# Side-chain swaps in a nanobody against an RNA polymerase sigma factor

The target is an RNA polymerase sigma factor from Lachnospiraceae, possibly a single domain of it.

Target sequence: MAEEEKLLMRLKNRKRNAIDEAIEVYTPYLSTVLYNMLGNRLPKEDIEEILSDVFVTLWKNADTIDLEKGTLRAYLAAVARNFALKN

Starting nanobody, numbered sequentially along the chain: QVQLVETGGGSVQAGDSLTLSCAASERTFITIKVGWYRQVPGKEREPVAALSVLVGLTNYADSVEGRFTISRDNAKNTMYLRMSSLKPEDTAVYYCAALVLDLDGKFSDYWGQGTQVTVSS

This is the structural model for those sequences.
Amino acid sequence: MAEEEKLLMRLKNRKRNAIDEAIEVYTPYLSTVLYNMLGNRLPKEDIEEILSDVFVTLWKNADTIDLEKGTLRAYLAAVARNFALKN
Amino acid sequence: QVQLVETGGGSVQAGDSLTLSCAASERTFITIKVGWYRQVPGKEREPVAALSVLVGLTNYADSVEGRFTISRDNAKNTMYLRMSSLKPEDTAVYYCAALVLDLDGKFSDYWGQGTQVTVSS
Repeated sequence: MAEEEKLLMRLKNRKRNAIDEAIEVYTPYLSTVLYNMLGNRLPKEDIEEILSDVFVTLWKNADTIDLEKGTLRAYLAAVARNFALKN
Repeated sequence: QVQLVETGGGSVQAGDSLTLSCAASERTFITIKVGWYRQVPGKEREPVAALSVLVGLTNYADSVEGRFTISRDNAKNTMYLRMSSLKPEDTAVYYCAALVLDLDGKFSDYWGQGTQVTVSS
């Protein structure tokens, strides 16, 4: 809610510490999403590659994200699922 | 569980270069962030360089920017600190550190034992 809005604003302003915060806040959640999709037998390197793609996408595309259409958490989960399907 | 081992420290002259290495003992964790810290006896440990592993972004202390470079070899799970144009003020014990996410979803910080760097005039 307010914390996601503040974080996204800092990302839109290209504050480097904002991406570090996003990684720390959302990686546990996104890891769970990916393990539920792909199973816990997959090498951690595959999960790391998908997470890297997700956060690079967030960093590059922060300007296009609209929290009136949903939460940052839901946006990131959707991005993660899309990358997982391409594996 | 994760053990970090620094190598590459030693004594050099001002103006020289030195590269530190930090190898992780195993790859059972998702590595989020890695970094180098240094400590002069009697002072607090201070950050030197950091790398956000997932996105490849680096940050440096003002005192070393332009002279030091952090990097990581993904295949070897090893990170490096290339130090150039060394000054006596860079003399310290250098520690590597890693922030990881374990398989139980917990963040953990791991630290190396430290390696001495001594820069003489």

All structures and changes in binding described here are predictions, not measurements.

## 1. L101→G and L103→R

If the binder is given L101→G and L103→R in CDR3, it is predicted to bind worse than the starting design. Binder L101 rests against target T27 and P28, while L103 has no lasting contact. The variant cannot be placed reliably, but glycine plausibly leaves that patch of helix uncovered. Neither swap is kept.

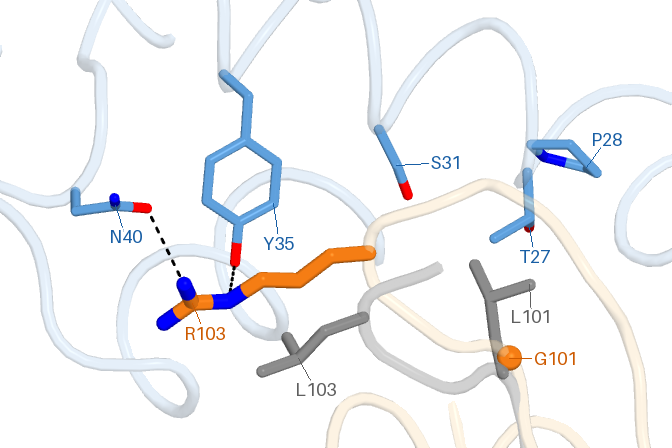
L101→G and L103→R near target T27, P28, S31, Y35 and N40, with old side chains gray, new ones orange and target residues blue. Only one of the repeated predictions is pictured each time, with dashes for its possible hydrogen bonds; the text counts only contacts that most of the models share.

## 2. S52→G, V55→S, L99→Q and L101→F

With S52→G and V55→S in CDR2 and L99→Q and L101→F in CDR3, predicted binding comes out weaker than for the starting design. Binder S52 hydrogen-bonds to target D20, and binder V55 sits among the target's hydrophobic I19, I23, F55 and V56. Binder L99 and L101 cover target E24, T27 and P28. No dependable pose emerges. Losing a hydrogen bond and putting serine in an oily site could both hurt, but the swaps cannot be separated.

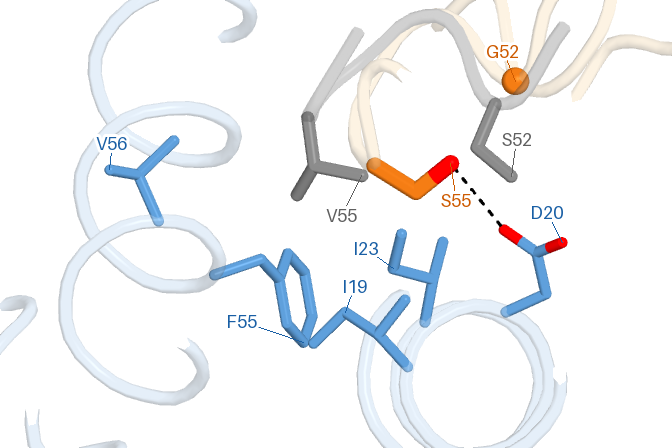
V55→S and S52→G beside target I19, D20, I23, F55 and V56.

## 3. L54→G and L57→V

Under L54→G and L57→V in CDR2, predicted affinity goes down. Binder L54 nestles against target I23, L51, S52 and F55, and its backbone hydrogen-bonds to that serine. Binder L57 leans on target W59. The new pose is uncertain, but both swaps remove carbon from a hydrophobic surface, which probably explains the loss.

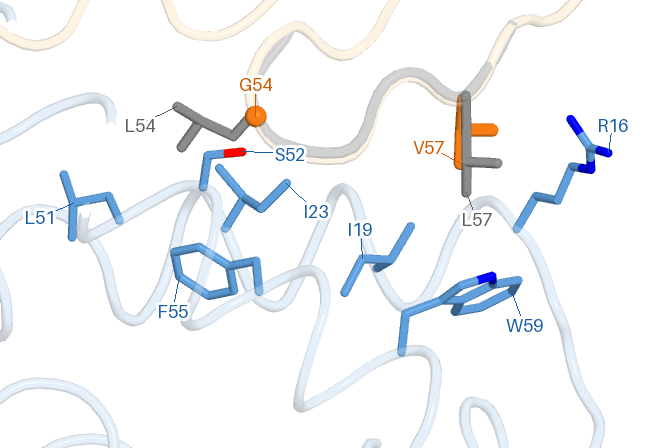
L54→G and L57→V, overlaid on the earlier pose, with target R16, I19, I23, L51, S52, F55 and W59.

## 4. I32→F and L57→T

If I32→F in CDR1 and L57→T in CDR2 are made, the binder is expected to bind worse. Binder I32 lies against target I23 and T27, where a rigid ring may not fit. Threonine offers target W59 less nonpolar surface than leucine does. Without a trustworthy pose, both explanations remain tentative.

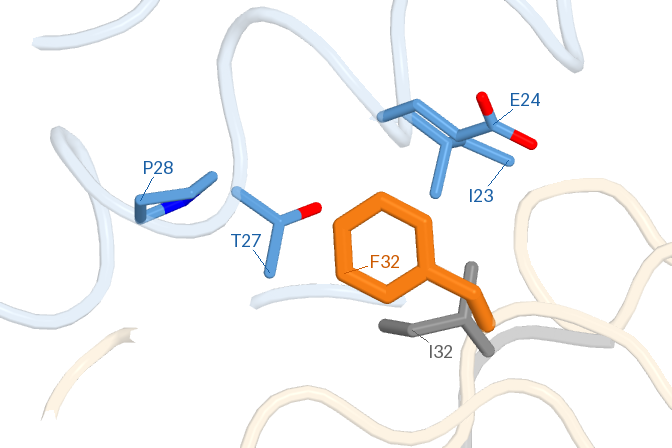
I32→F, overlaid on the earlier pose, near target I23, E24, T27 and P28.

## 5. F29→L and I30→V

If F29→L and I30→V in CDR1 are tested, they are expected to come out behind the starting design, which remains the best so far. Binder F29 forms a backbone hydrogen bond to target K44, and binder I30 touches target E48 and L51. The variant's position is unresolved, though the smaller side chains may support the loop less well.

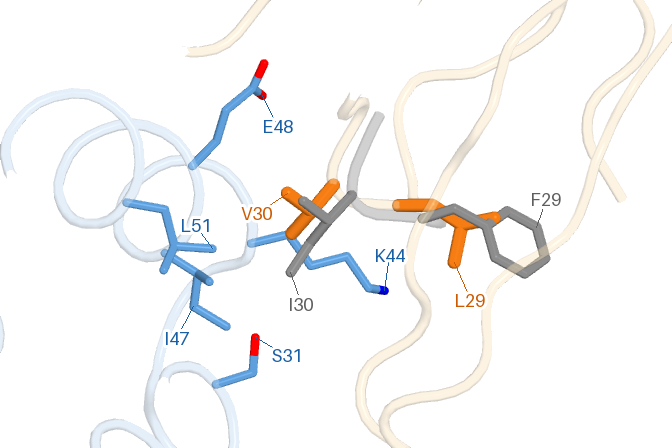
I30→V and F29→L near target S31, K44, I47, E48 and L51.

## 6. T28→S and L99→R

Given T28→S in CDR1 and L99→R in CDR3, the binder is predicted to bind far better. Binder L99 offers only nonpolar contact to target E24, whereas arginine keeps that contact and adds a salt bridge. Position 28 goes from grazing target K44 to forming a backbone hydrogen bond with it, while binder F29 trades its own bond to K44 for packing. The new charge pair is the likelier cause, although it is not tested alone. Both swaps are carried forward.

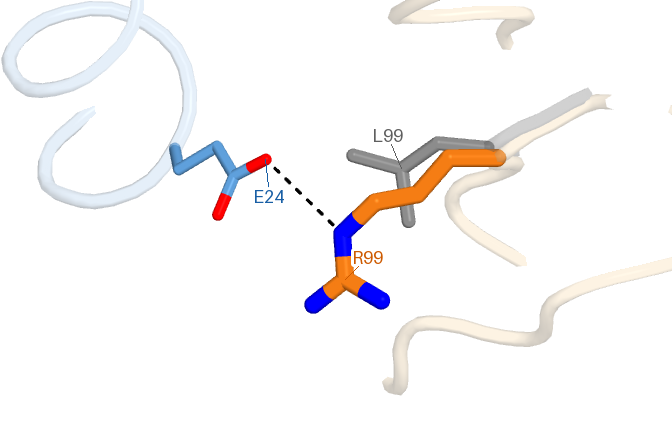
L99→R beside target E24.

## 7. L103→P and G105→S

With L103→P and G105→S in CDR3, predicted binding comes out stronger than for the best design so far. Position 103 has no persistent contact before or after. Binder G105 brushes target P28, and serine extends this light touch to target S31 and T32. Such small differences hardly explain the gain, which may instead come from a stiffer loop. Both swaps are kept.

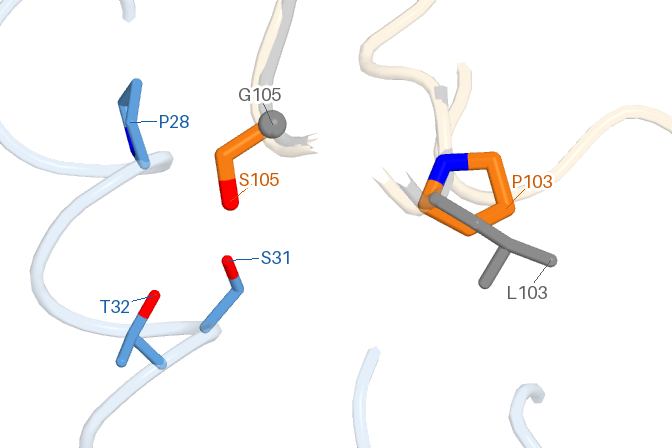
G105→S and L103→P near target P28, S31 and T32.

## 8. I30→E and T31→F

Under I30→E and T31→F in CDR1, predicted affinity falls sharply. Binder I30 lies against target L51, but glutamate sits against target K44 and E48, close to the latter's like charge. Phenylalanine at 31 loses threonine's backbone hydrogen bond to E48, and binder R27 loses its salt bridge to target E45. Replacing a hydrophobic residue with an acid beside another acid is a plausible cause.

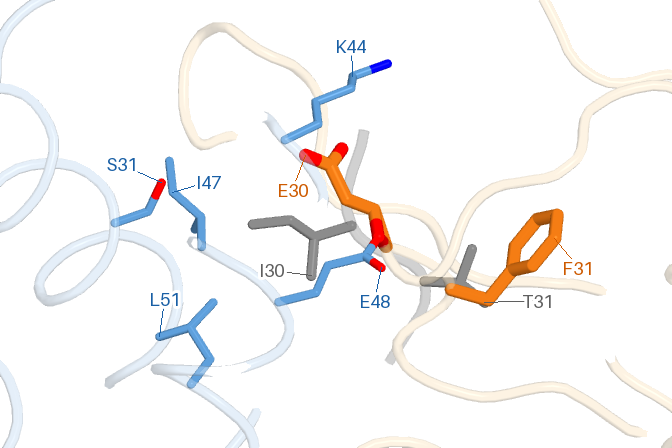
I30→E and T31→F near target S31, K44, I47, E48 and L51.

## 9. T31→M and V55→T

If T31→M in CDR1 and V55→T in CDR2 are made, the binder is predicted to bind far worse. Methionine only skims target E48, without the earlier hydrogen bond. Threonine at 55 retains target F55 but loses valine's contacts with I19, I23 and V56, and binder S52 lets go of target D20. Because threonine and valine are nearly the same shape, the result suggests that this site dislikes a hydroxyl group.

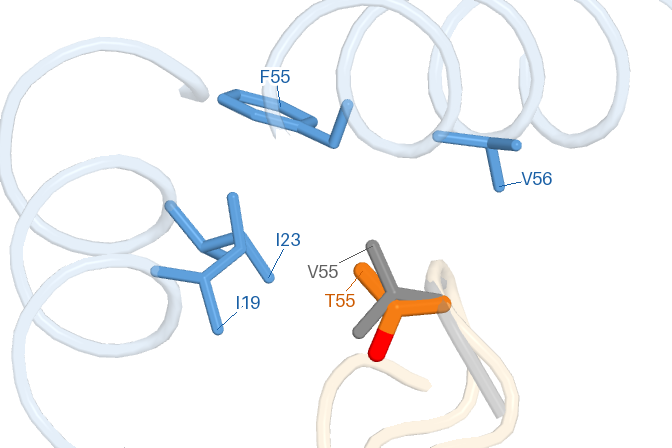
V55→T among target I19, I23, F55 and V56.

## 10. K33→R and F107→L

If K33→R in CDR1 and F107→L in CDR3 are tested, they are expected to come out about level with the best design so far. Arginine preserves the salt bridge to target D20, and leucine covers target E24 and P28 as phenylalanine does. Nearby, binder I30 shifts from target L51 to K44 and I47, and binder R27 exchanges its salt bridge to target E45 for a backbone bond to K44. These trades appear to balance, and the variant is not adopted.

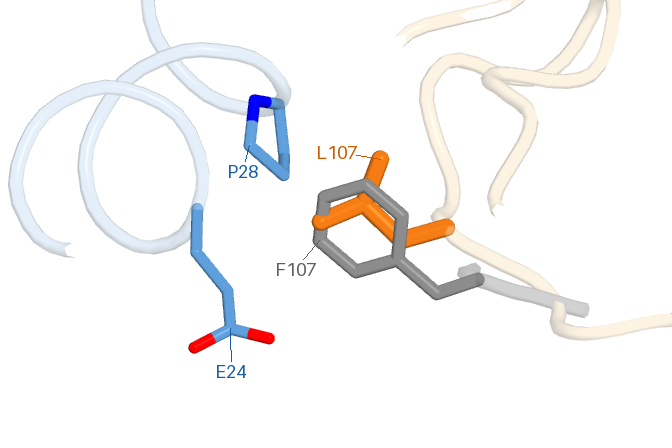
F107→L beside target E24 and P28.

## 11. L54→D and S105→Y

Given L54→D in CDR2 and S105→Y in CDR3, the binder is predicted to bind far worse, and it has no credible pose. Aspartate would bury a charge where leucine meets target I23, L51 and F55, which is usually costly. Tyrosine may also be too large where serine lightly meets target P28, S31 and T32.

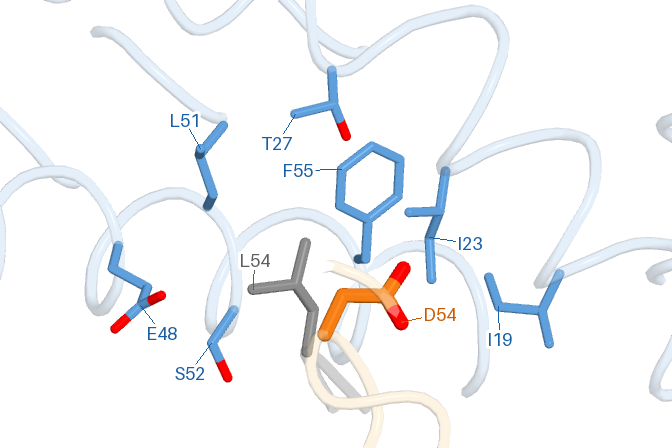
L54→D, overlaid on the earlier pose, with target I19, I23, T27, E48, L51, S52 and F55.

## 12. I30→R, L54→H, V55→M and S105→M

With I30→R in CDR1, L54→H and V55→M in CDR2, and S105→M in CDR3, predicted binding comes out far weaker. The original residues at 30, 54 and 55 together cover the target's hydrophobic face, from L51 to I19 and V56, while binder S105 sits at the edge of the interface. The variant cannot be positioned with confidence. Added polarity at 30 and 54, or added length at 55 and 105, could each spoil the fit.

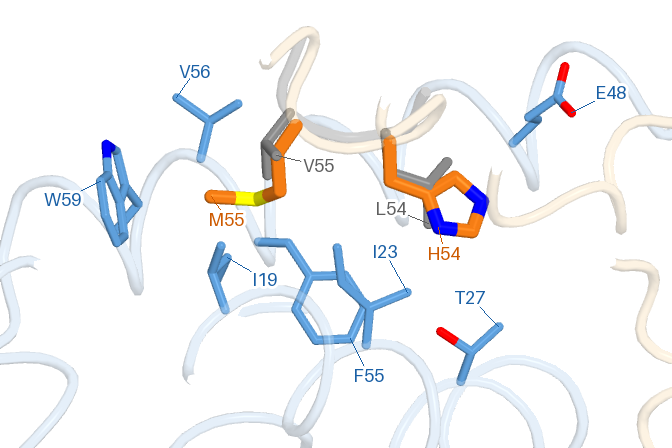
L54→H and V55→M, overlaid on the earlier pose, with target I19, I23, T27, E48, F55, V56 and W59.

## 13. R27→K and I30→R

Under R27→K and I30→R in CDR1, predicted affinity drops steeply. Binder R27 forms a salt bridge with target E45, but lysine, despite its equal charge, holds no contact. Arginine at 30 lies against target E48 instead of L51. Binder F29 also leaves target K44, and binder L101 leaves target P28, suggesting that the disturbance spreads beyond the swapped residues.

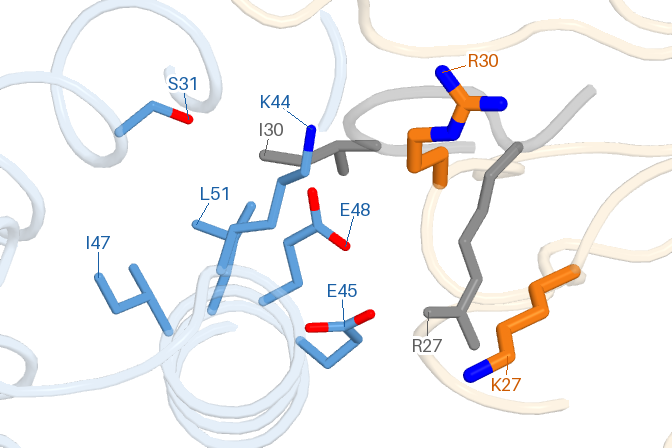
I30→R and R27→K near target S31, K44, E45, I47, E48 and L51.

## 14. R27→Q and I30→R

If R27→Q and I30→R in CDR1 are made, the binder is expected to bind far worse than the best design so far. Glutamine loses the link to target E45. Arginine at 30 now reaches E45 and forms a salt bridge with target E48, yet again gives up L51. The new charge pair apparently cannot repay the losses, although the effects at 27 and 30 remain entangled.

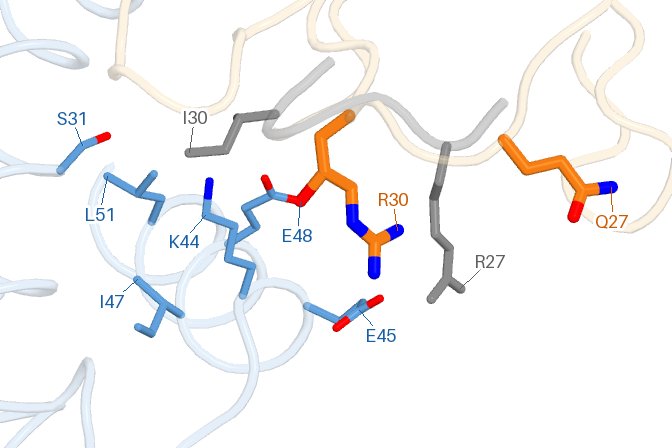
I30→R and R27→Q near target S31, K44, E45, I47, E48 and L51.

## 15. I32→N and T58→P

If I32→N in CDR1 and T58→P in CDR2 are tested, they are expected to come out far behind the best design so far. Binder I32 touches target I23 and E24, whereas asparagine keeps I23 and hydrogen-bonds to the backbone of target D20. Proline retains the backbone bond from position 58 to target R16. However, binder L54 loses target L51, binder V55 loses target I23, and binder L101 loses target T27. This looser packing probably outweighs the added bond.

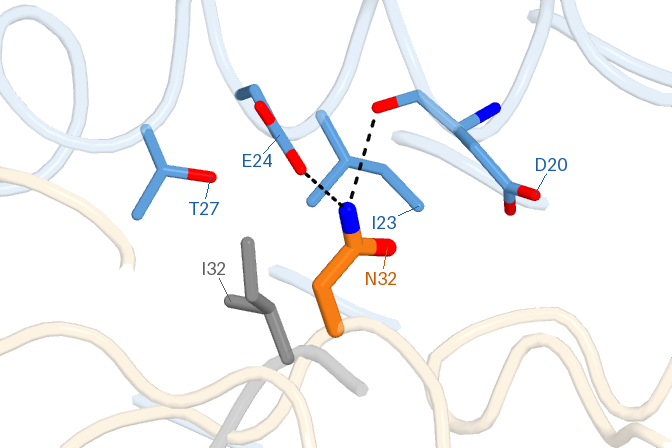
I32→N near target D20, I23, E24 and T27.

## 16. T31→P, K33→R, F107→L and D109→Q

Given T31→P and K33→R in CDR1 and F107→L and D109→Q in CDR3, the binder is predicted to bind better. The swaps at 33 and 107 preserve their contacts with target D20, E24 and P28, and CDR1 shifts as in variant 10. Since that pair alone is about neutral, the gain presumably involves T31→P, D109→Q or both. The contacts do not explain it: proline loses the hydrogen bond to target E48, and position 109 stays clear of the target. Proline may steady the loop, and glutamine removes a negative charge from a binder facing acidic residues. All four swaps are carried forward.

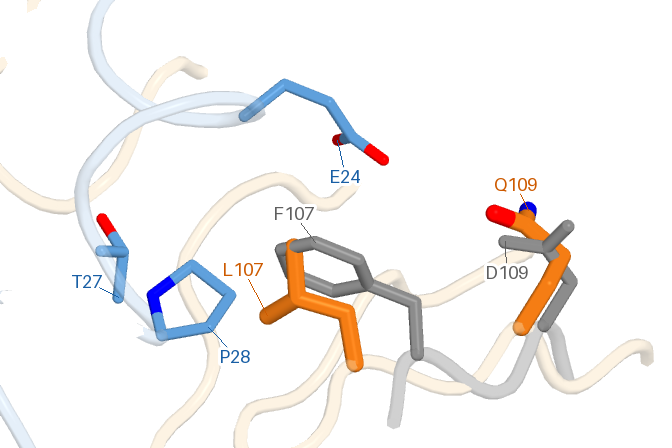
F107→L and D109→Q, shown with target E24, T27 and P28.

## 17. T58→R and P103→F

With T58→R in CDR2 and P103→F in CDR3, predicted binding comes out far weaker than for the best design so far. Position 58 keeps its backbone bond to target R16, though it now carries a like charge. Proline at 103 only grazes target Y35, whereas phenylalanine presses against target S31, Y35, K44 and I47. Meanwhile, binder L54 loses target I23 and L51, and binder L101 loses target S31. The added contact at the rim may come at the expense of the core.

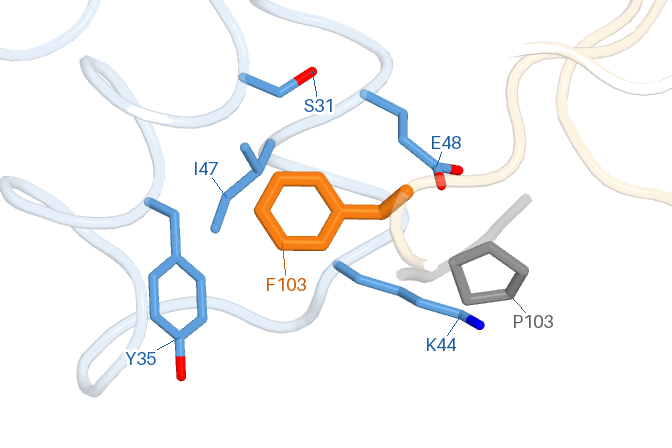
P103→F near target S31, Y35, K44, I47 and E48, with the old binder overlaid on the new pose.

## What the predictions favor

The best design overall is variant 16, which has a confident modelled interface and is predicted to bind far better than the start. It carries T28→S, T31→P, K33→R, L99→R, L103→P, G105→S, F107→L and D109→Q.

Final sequence: QVQLVETGGGSVQAGDSLTLSCAASERSFIPIRVGWYRQVPGKEREPVAALSVLVGLTNYADSVEGRFTISRDNAKNTMYLRMSSLKPEDTAVYYCAARVLDPDSKLSQYWGQGTQVTVSS

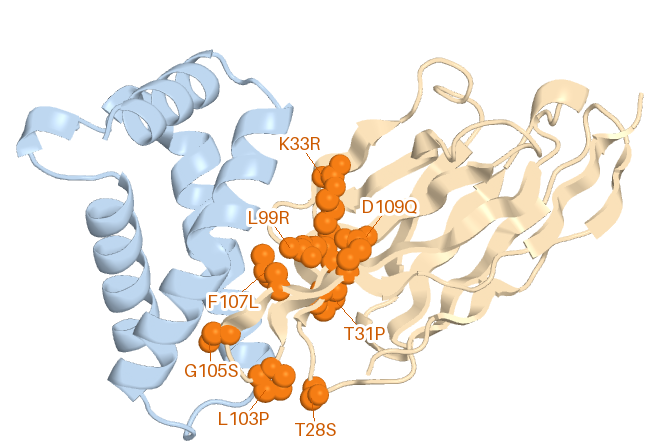
The final complex, with the target pale blue, the binder pale orange and side chains that differ from the start as orange spheres.

The predictions favor an aliphatic core on the target's helices. Binder L54 and V55 cover target I19, I23, L51, F55 and V56, supported by binder I32 on target I23, L57 on target W59, L101 on target T27 and I30 near target I47. Every variant that alters these positions is predicted to fare worse, although always with more than one swap present.

Around this core, the target's acids appear to want positive or hydrogen-bonding partners: arginine at binder 99 for E24, lysine or arginine at 33 for D20, and serine at 52, also for D20. Arginine is best retained at binder 27, while either leucine or phenylalanine seems to serve at 107. The favored design also has prolines at 31 and 103 and a small serine at 105, which hydrogen-bonds to target S31.

The predictions argue against shrinking the core residues or making them polar, against either charge at binder 30, and against gaining peripheral contacts at the cost of the packing around binder L54 and V55.